# Shaping a minibinder for a bacterial carboxymuconolactone decarboxylase-like domain-containing protein

Target sequence: MNTRIELNQMPNGLLDGILKTELYLKKSGFDLKLIELVKYRVSQINKCGYCLAMHHQEALALGESELRLHTLIAYKECPYFEDHEKAALEFAENLTLTHQTEVDDQLYALLKKHYSKEQISILTLAITQINAWNRINKTIGAVPGSYTENKD

Starting binder, 76 residues: GKLSTKERHKRMGENIERLAKEKGLSEDEYASAMRFLFFKVMLAVLDGEDAEDYKPFFSEEMYEILKGAVERIRKQ

Modelled complex:
């Protein structure tokens, strides 16, 4: 995959809104490690190699484990994820695959067991954001690369 | 010790340059890595960091694009 659209070939301001939204999420008070886990899962579903490489590094920086990321694709079978995490992951899957799935009353009730309406709103925003980034990066031809942190 | 945001981004920049020297990054791989660093730094500056602290990581052209975007976003 080769780069199709360079940063300087995009109109000025094209990414401003999505960047402001990233700032909001960072400052929201929501569990940032969980947001990164959700971002990683959505990037798996959308097969965004660039985003997978990026969010792998971001998740590890927040204290995530390699084992949890390796097993995330099968999280329903794993004892490594808490119930509130599984609820967020199911929500992220259904909101990503809207052509096949619904955010129905049963799923919403599951979310309400773990999250306030405010938190569900923030999580919704995070899911829409990563879907937008996945689509942007796949379109512009962002090449997956090594973003390996120092081993220190 | 937990690394500050600035220290993490400095290490990322150093790692990109090291990998380019040691293993050779394609032009596209280098551009993608630098794009990632650029957006991370922009978010850090929007969150209150000083853009001048990050100037050495970028070409003069990229640095001016970063400053312009930060200025534009702050006015909205």
């Amino acid at each position: 995959m080769n780069t199709r659209i360079e940063l300087n070939q995009m109109p000025n301001g094209l990414l401003d809104g999505i960047l402001k939204t990233e700032l909001y999420l960072k400052k929201s008070g929501f569990d940032l490690k969980l947001i990164e886990l959700v971002k990683y899962r959505v990037s798996q579903i959308n097969k965004c190699g660039y985003c997978l490489a990026m969010h792998h590094q971001e998740a590890l920086a927040l204290g995530e484990s390699e084992l949890r990321l390796h097993t995330l694709i099968a999280y329903k079978e794993c004892p490594y994820f808490e119930d509130h995490e599984k609820a967020a992951l199911e929500f992220a899957e259904n909101l990503t695959l809207t052509h096949q799935t619904e955010v129905d009353d049963q799923l919403y009730a599951l979310l309400k067991k773990h999250y306030s309406k405010e938190q569900i709103s923030i999580l919704t925003l995070a899911i829409t954001q990563i879907n937008a980034w996945n689509r942007i990066n796949k379109t512009i031809g962002a090449v997956p690369g090594s973003y390996t942190e120092n081993k220190d | 010790g937990k690394l500050s945001t600035k220290e993490r981004h400095k290490r990322m920049g150093e790692n990109i340059e090291r990998l380019a020297k040691e293993k050779g990054l394609s032009e596209d791989e280098y551009a993608s890595a630098m794009r990632f660093l650029f957006f991370k730094v922009m978010l850090a500056v929007l969150d209150g960091e000083d853009a001048e602290d990050y100037k050495p990581f970028f070409s003069e052209e990229m640095y001016e694009i970063l400053k312009g975007a930060v200025e534009r976003i702050r006015k909205q």

The site is mostly helical. Target Leu7, Leu15, Leu19 and Leu23 offer a hydrophobic surface, accompanied by the aromatic Tyr50 and Tyr147 and the charged Glu6, Asp16, Lys26, Lys27 and Glu58. The starting binder meets it mainly through helix 2, with help from helix 4.

No experiments stand behind these structures or binding outcomes; all are predictions. Below, target residues are marked as such, and all others belong to the binder. Each round builds on, and is compared with, the best design so far.

## Round 1: Asp28Glu, Phe36Thr, Arg72Lys

If these mutations were adopted, would they be worth keeping?

Result: No, predicted binding declines. Phe36 in helix 2 originally rests against target Met54, Glu58 and Tyr147, Asp28 sits near the like-charged target Glu6, and Arg72 pairs with target Asp16. The variant cannot be placed reliably, so contacts cannot explain the decline.

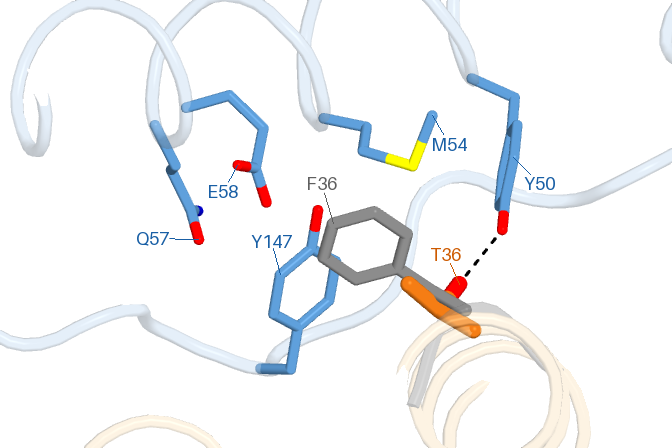
Phe36Thr near target Tyr50, Met54 and Tyr147, with the old side chain gray, the new one orange and target residues blue. Only one of the repeated predictions is pictured each time, with dashes for its possible hydrogen bonds; the text follows the consensus of the predictions, so the two can differ.

## Round 2: Phe36Asp, Met42Ala

Is this pair bad news for binding?

Result: No, it is predicted to be good news, and both are carried forward. Asp36 lies against target Tyr50, giving up the ring's wider contacts, while Ala42 lets go of target Leu19. Elsewhere, Arg8 gains a salt bridge to target Glu58, and Phe39 and Leu43 reach target Trp133 and Leu23, respectively. Smaller side chains may let helix 2 settle differently.

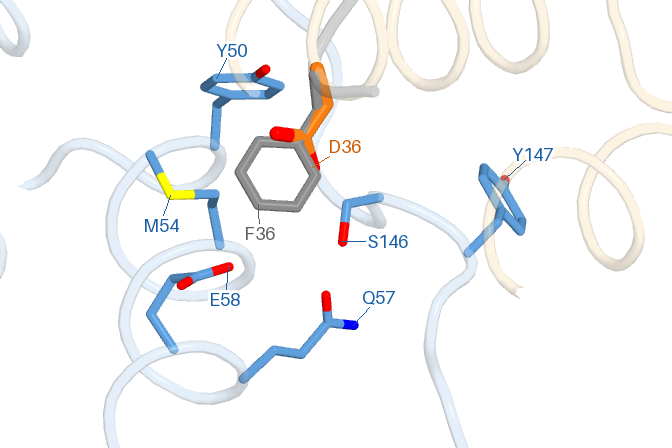
Phe36Asp beside target Tyr50, Met54 and Glu58.

## Round 3: Arg35Gln, Glu49Gly, Ile65Leu

Say we engineer these in. Gain, loss, or no real change?

Result: A predicted gain, and all three stay. Where Arg35 leans on target Ile140, Gln35 hydrogen-bonds to target Tyr50 and Asn137, plausibly because its amide can both donate and accept. Loop position 49 makes no lasting contact either way, and Leu65 in helix 4 keeps target Asn8 but loses target Leu7. Asn15 also gains a hydrogen bond to the backbone of target Tyr147.

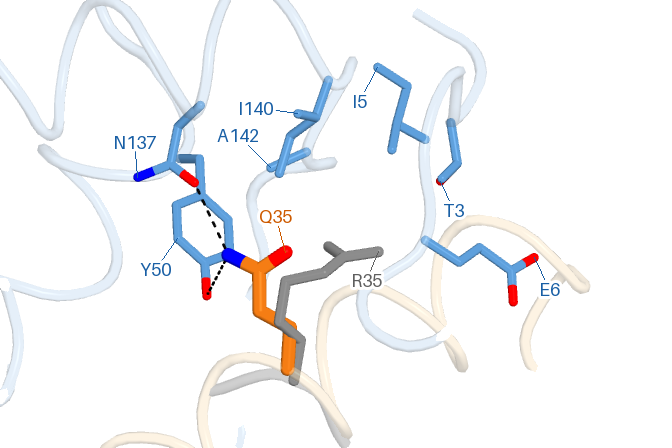
Arg35Gln among target Tyr50, Asn137 and Ile140.

## Round 4: Asn15Tyr, Leu46Trp, Ile73Tyr

Three aromatic side chains: keep or toss?

Result: Toss; modelled binding worsens sharply. Tyr15 trades the backbone hydrogen bond for contact with target Tyr147 and Thr148. Trp46 leaves target Leu23 for target Asp16, Leu19 and Lys20, the patch Ile73 covered, while Tyr73 retains only target Lys20. These two rings may compete for space.

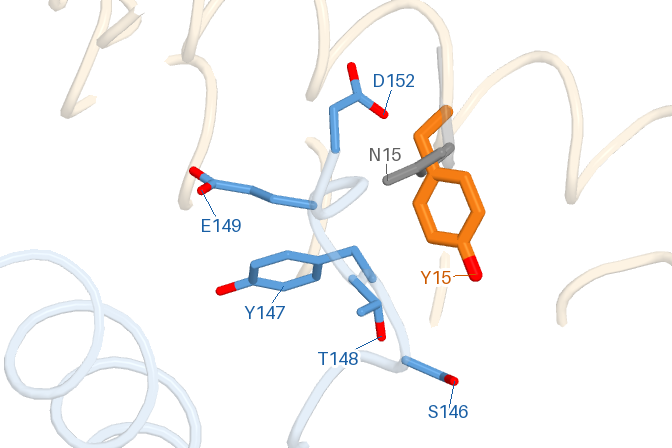
Asn15Tyr near target Tyr147 and Thr148.

## Round 5: Leu19Arg, Leu46Tyr

Would replacing these leucines be worthwhile?

Result: No, predicted binding falls steeply. Leu19 in helix 1 sits against target Tyr147, which Arg19 only grazes, suggesting that a compact nonpolar group covers that ring better. Tyr46 still meets target Leu23, but Asn15, Gln35 and Asp36 all lose hydrogen bonds to the target.

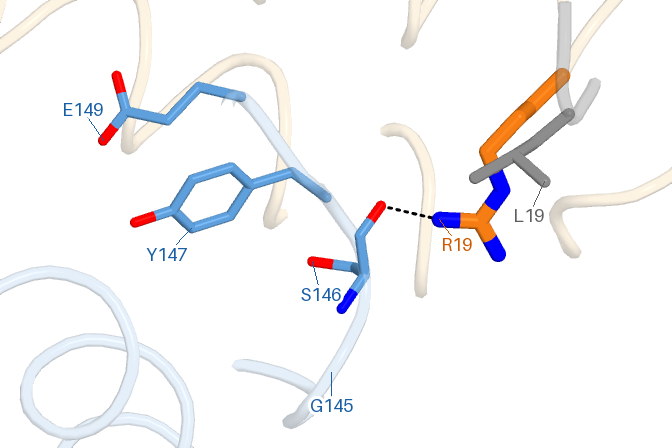
Leu19Arg beside target Ser146 and Tyr147.

## Round 6: Arg8Met, Ala31Tyr, Phe38Trp, Leu65Tyr

May I ask whether this set is bad news?

Result: Yes, binding is expected to weaken. The larger rings add contacts: Tyr31 with target Thr3 and Leu7, Trp38 with target Leu19, and Tyr65 with target Leu7 and Pro11. However, neutral Met8 cannot keep the salt bridge to target Glu58, and Asn15 and Gln35 lose hydrogen bonds. The added contacts apparently fail to compensate.

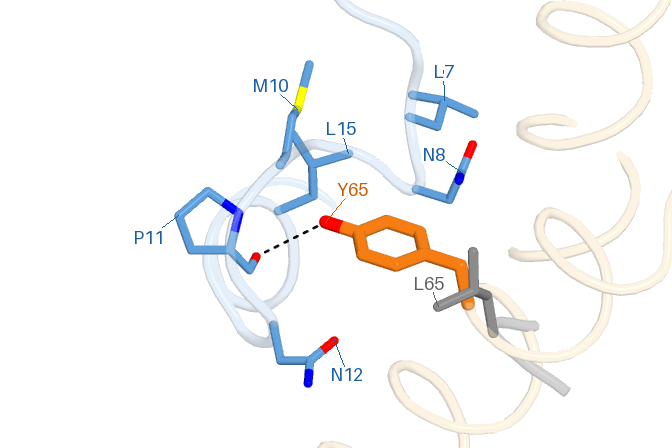
Leu65Tyr near target Leu7, Asn8 and Pro11.

## Round 7: Arg11Lys, Asn15His, Ala31Arg

Suppose we build these in. Does binding rise, fall or hold?

Result: It falls a long way in the prediction. Arg31 adds a salt bridge to target Glu6, but Lys11 loses a glancing touch on target Glu149, and His15 releases the backbone of target Tyr147. The binder shifts, and Arg8, Met12 and Ile16 lose contacts too, suggesting that helix 1 loosens its hold.

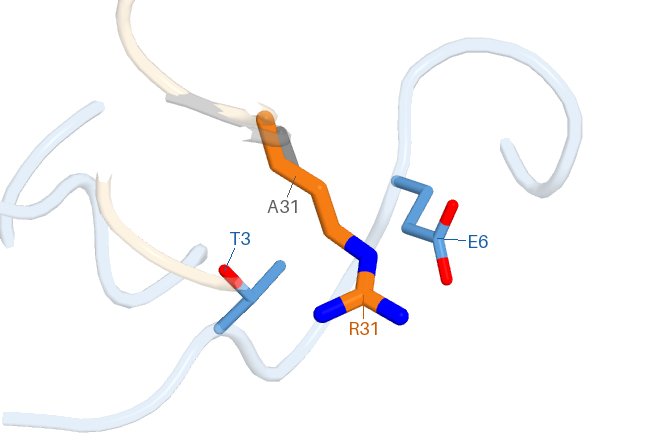
Ala31Arg beside target Thr3 and Glu6.

## Round 8: Thr5Asp, Met12Glu, Asp28Ser, Phe39Leu

Keep or toss, binding-wise?

Result: Keep; computed binding improves, making this the best design so far. Asp5 forms a salt bridge with target Lys26, where threonine had no steady partner. Glu12 stays on target Tyr147, Ser28 preserves the hydrogen bonds to target Thr3, and Leu39 keeps target Trp133 while leaving target Leu19. The new charge pair may help, but no mutation is tested alone.

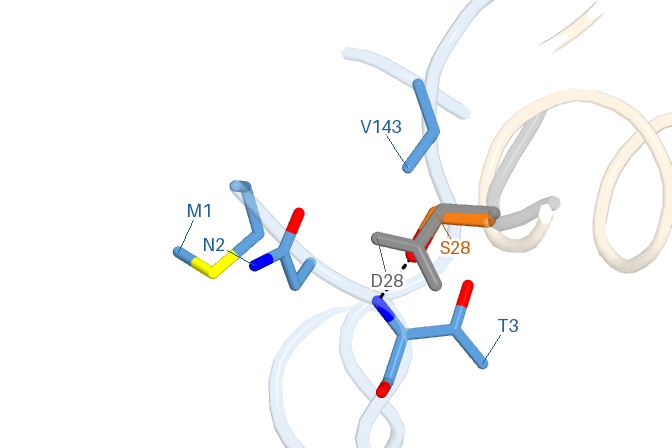
Asp28Ser near target Asn2, Thr3 and Val143.

## Round 9: Lys2Ala, Leu39Ser, Ile73Phe

If adopted, would these earn their place?

Result: No, predicted binding drops greatly. Small, polar Ser39 loses target Trp133, and Phe73 loses isoleucine's contacts with target Asp16, Leu19 and Lys20 as the binder moves. Position 2 has no lasting contact before or after. Lost hydrophobic packing is a likely cause.

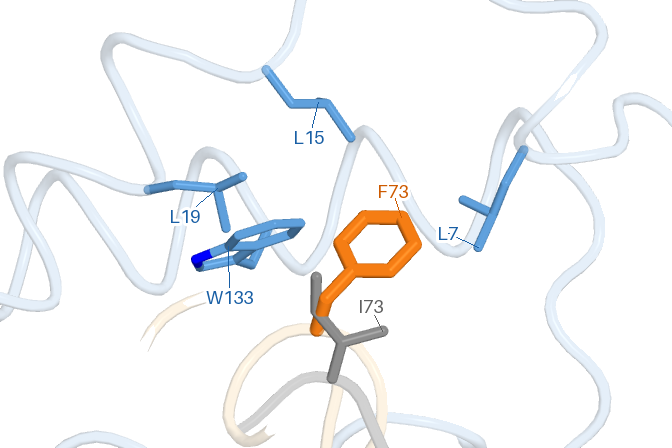
Ile73Phe near target Leu15, Leu19 and Trp133, with the old binder overlaid on the new pose.

## Round 10: Ser32Tyr, Gln35Leu

Do these helix 2 mutations spell trouble?

Result: Yes, serious trouble for modelled binding. Tyr32 exchanges serine's hydrogen bonds to target Thr3 and Val143 for ones to the backbone of target Gly141 and Ala142. Leu35, similar in size to glutamine but lacking its amide, merely brushes target Tyr50 and Asn137. That spot seems to need a polar partner, although the bulk of Tyr32 may also matter.

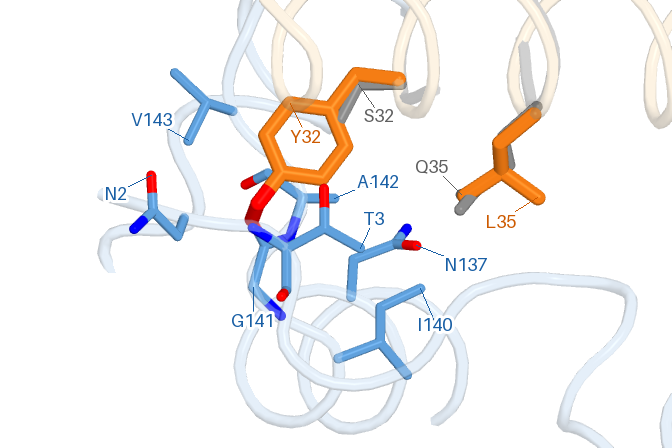
Ser32Tyr and Gln35Leu among target Thr3, Asn137, Gly141 and Ala142.

## Round 11: Arg8Asp, Glu12Asp, Phe38Tyr, Ala69Phe

Say we make all four. Gain, loss, or no real change?

Result: A large predicted loss. Reversing the charge at position 8 removes the salt bridge to target Glu58 and the contact with target Ala61. Asp12 and Tyr38 keep their partners, and Phe69 gains packing against target Asp16 and Leu19. That apparently cannot offset the missing bridge and Gln35's lost bond to target Tyr50.

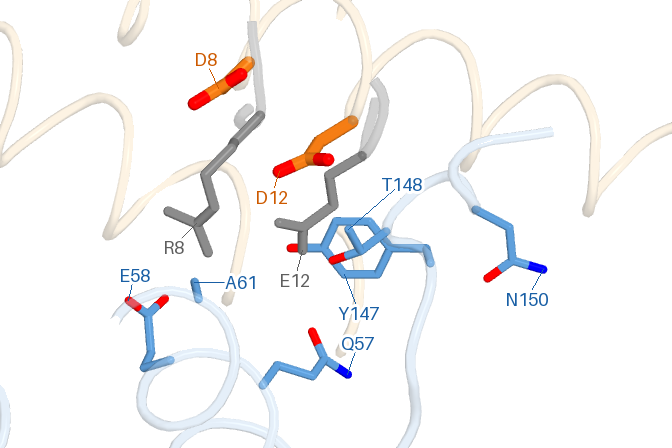
Glu12Asp and Arg8Asp near target Glu58, Ala61 and Tyr147.

## Round 12: Arg8Ser, Glu12Asp, Ala33Tyr

Should this trio stay or go?

Result: Go; expected binding is much poorer. Ser8 loses target Glu58 and Ala61, and Asp12 this time loses target Tyr147, which Tyr33 touches as alanine did. Asp5, Asn15 and Leu19 also shed contacts, so helix 1 appears to disengage.

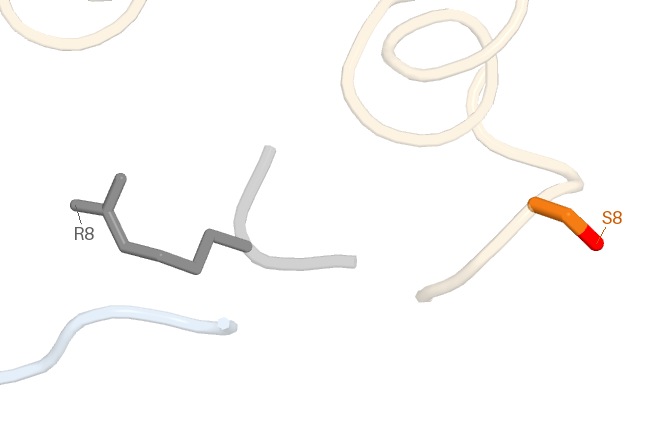
Arg8Ser, with the old binder overlaid on the new pose and no target residue near enough to draw.

## Round 13: Ser32Thr, Phe38Met, Glu61Gly

Would these be worth adopting?

Result: No, computed binding declines. Thr32 keeps the backbone bond to target Val143 but loses the bond to target Thr3. Met38 stays on target Leu7, while Gly61 has no side chain to bond with target Asn8. Gln35 loses its bonds to target Tyr50 and Asn137, perhaps disturbed by threonine's extra methyl one turn away.

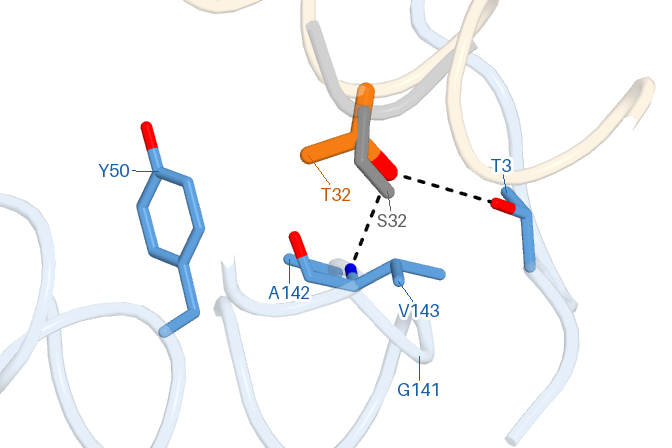
Ser32Thr among target Thr3, Tyr50 and Val143.

## Round 14: Asn15His, Ser28Asp, Gln35Ser

Is this combination bad news for the binder?

Result: Yes, predicted binding is far weaker. Here His15 keeps the backbone bond to target Tyr147 and adds packing. Asp28 loses the hydrogen bonds to target Thr3, and Ser35 seems too short to reach target Tyr50 and Asn137. Since an earlier best design makes those bonds with Asp28, suspicion leans toward position 35.

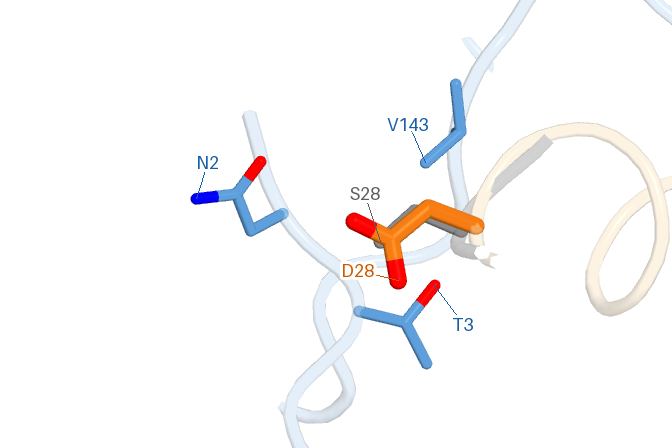
Ser28Asp beside target Asn2, Thr3 and Val143.

## Round 15: Leu19Val, Gln35Asn, Leu46Asp

Suppose we introduce these. Better, worse, or much the same?

Result: Far worse in the prediction, with no trustworthy placement from which to read new contacts. Valine and asparagine shorten side chains that reach target Tyr147 and Tyr50, respectively, while Asp46 puts a charge where leucine meets target Leu23. Any of these could contribute.

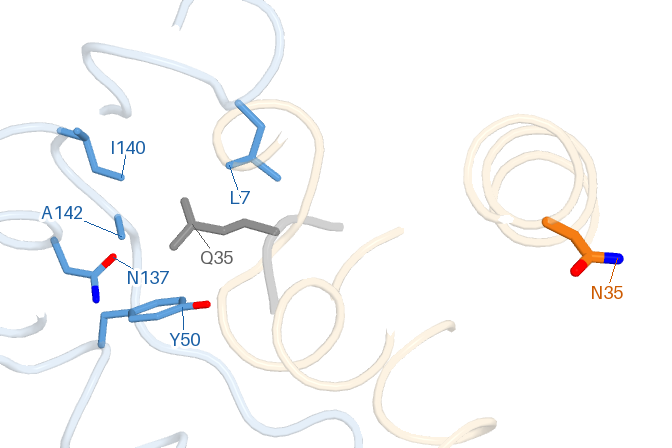
Gln35Asn near target Tyr50 and Asn137, with the variant overlaid on the earlier design's pose.

## Round 16: Glu12Met, Leu39Phe, Asp47Ala

Two reversions and an alanine: keep or toss?

Result: Either; modelled binding barely changes, and the best design so far stands. Met12 still touches target Tyr147, and Phe39 adds target Leu7 and Leu15. Ala47 gives up salt bridges to target Lys26 and Lys27. Extra packing may balance that loss, or the bridges may contribute little.

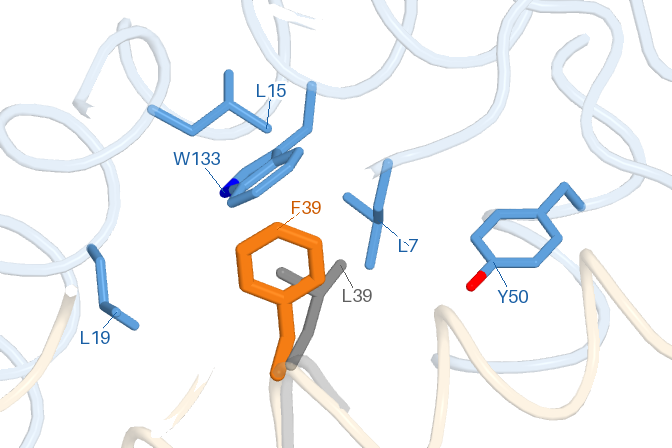
Leu39Phe among target Leu7, Leu15 and Trp133.

## Round 17: Ile16Leu, Asp36Val, Asp47Tyr

If we made these mutations, would we want to keep them?

Result: No, predicted binding deteriorates greatly. Beforehand, Ile16 touches target Tyr147, Asp36 meets target Tyr50, and Asp47 pairs with target Lys26 and Lys27. The variant's position is too uncertain to explain the result. Valine, like threonine in round 1, branches near the backbone and may suit this helical position poorly, but neither is tested alone.

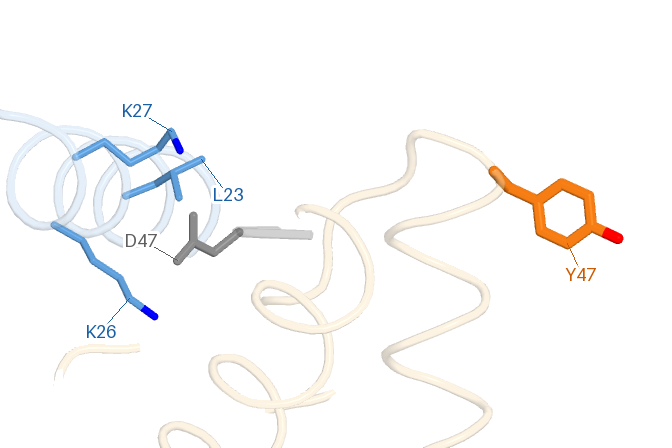
Asp47Tyr near target Leu23, Lys26 and Lys27, with the variant overlaid on the earlier design's pose.

## What this target wants

The best design overall comes from round 8 and has a confidently modelled interface. It carries Thr5Asp, Met12Glu, Asp28Ser, Arg35Gln, Phe36Asp, Phe39Leu, Met42Ala, Glu49Gly and Ile65Leu, and is predicted to bind far better than the start.

Final binder: GKLSDKERHKREGENIERLAKEKGLSESEYASAMQDLFLKVALAVLDGGDAEDYKPFFSEEMYELLKGAVERIRKQ

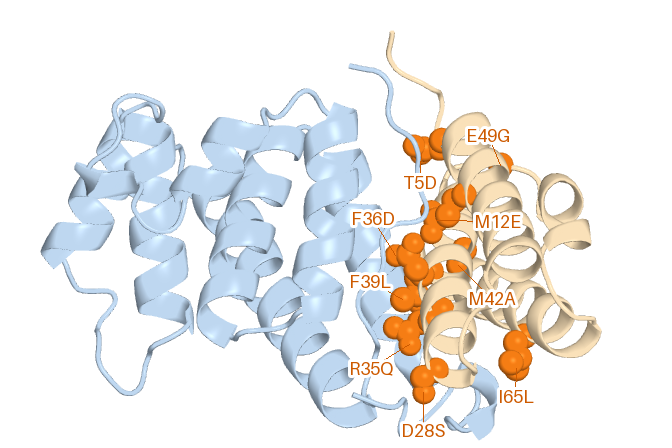
The final complex, with the target pale blue, the binder pale orange and side chains that differ from the start as orange spheres.

In helix 2, the predictions favor glutamine at 35 for target Tyr50 and Asn137, supported by serines at 28 and 32 and aspartate at 36. Hydrophobic packing comes from Phe38 on target Leu7, leucine or phenylalanine at 39 on target Trp133, Leu43 and Leu46 on target Leu23, and helix 4's Ile73 on target Leu19.

In helix 1, they favor Arg8 opposite target Glu58, Asp5 opposite target Lys26, and Asn15, Ile16 and Leu19 around target Tyr147. Position 12 accepts glutamate or methionine.

Because mutations come in groups, individual roles remain inferences. Still, the predictions argue against replacing Gln35 or Arg8, making position 39 small and polar, or putting aromatic rings at 46 and 73. They also warn against added bulk that gains local contacts while hydrogen bonds disappear elsewhere.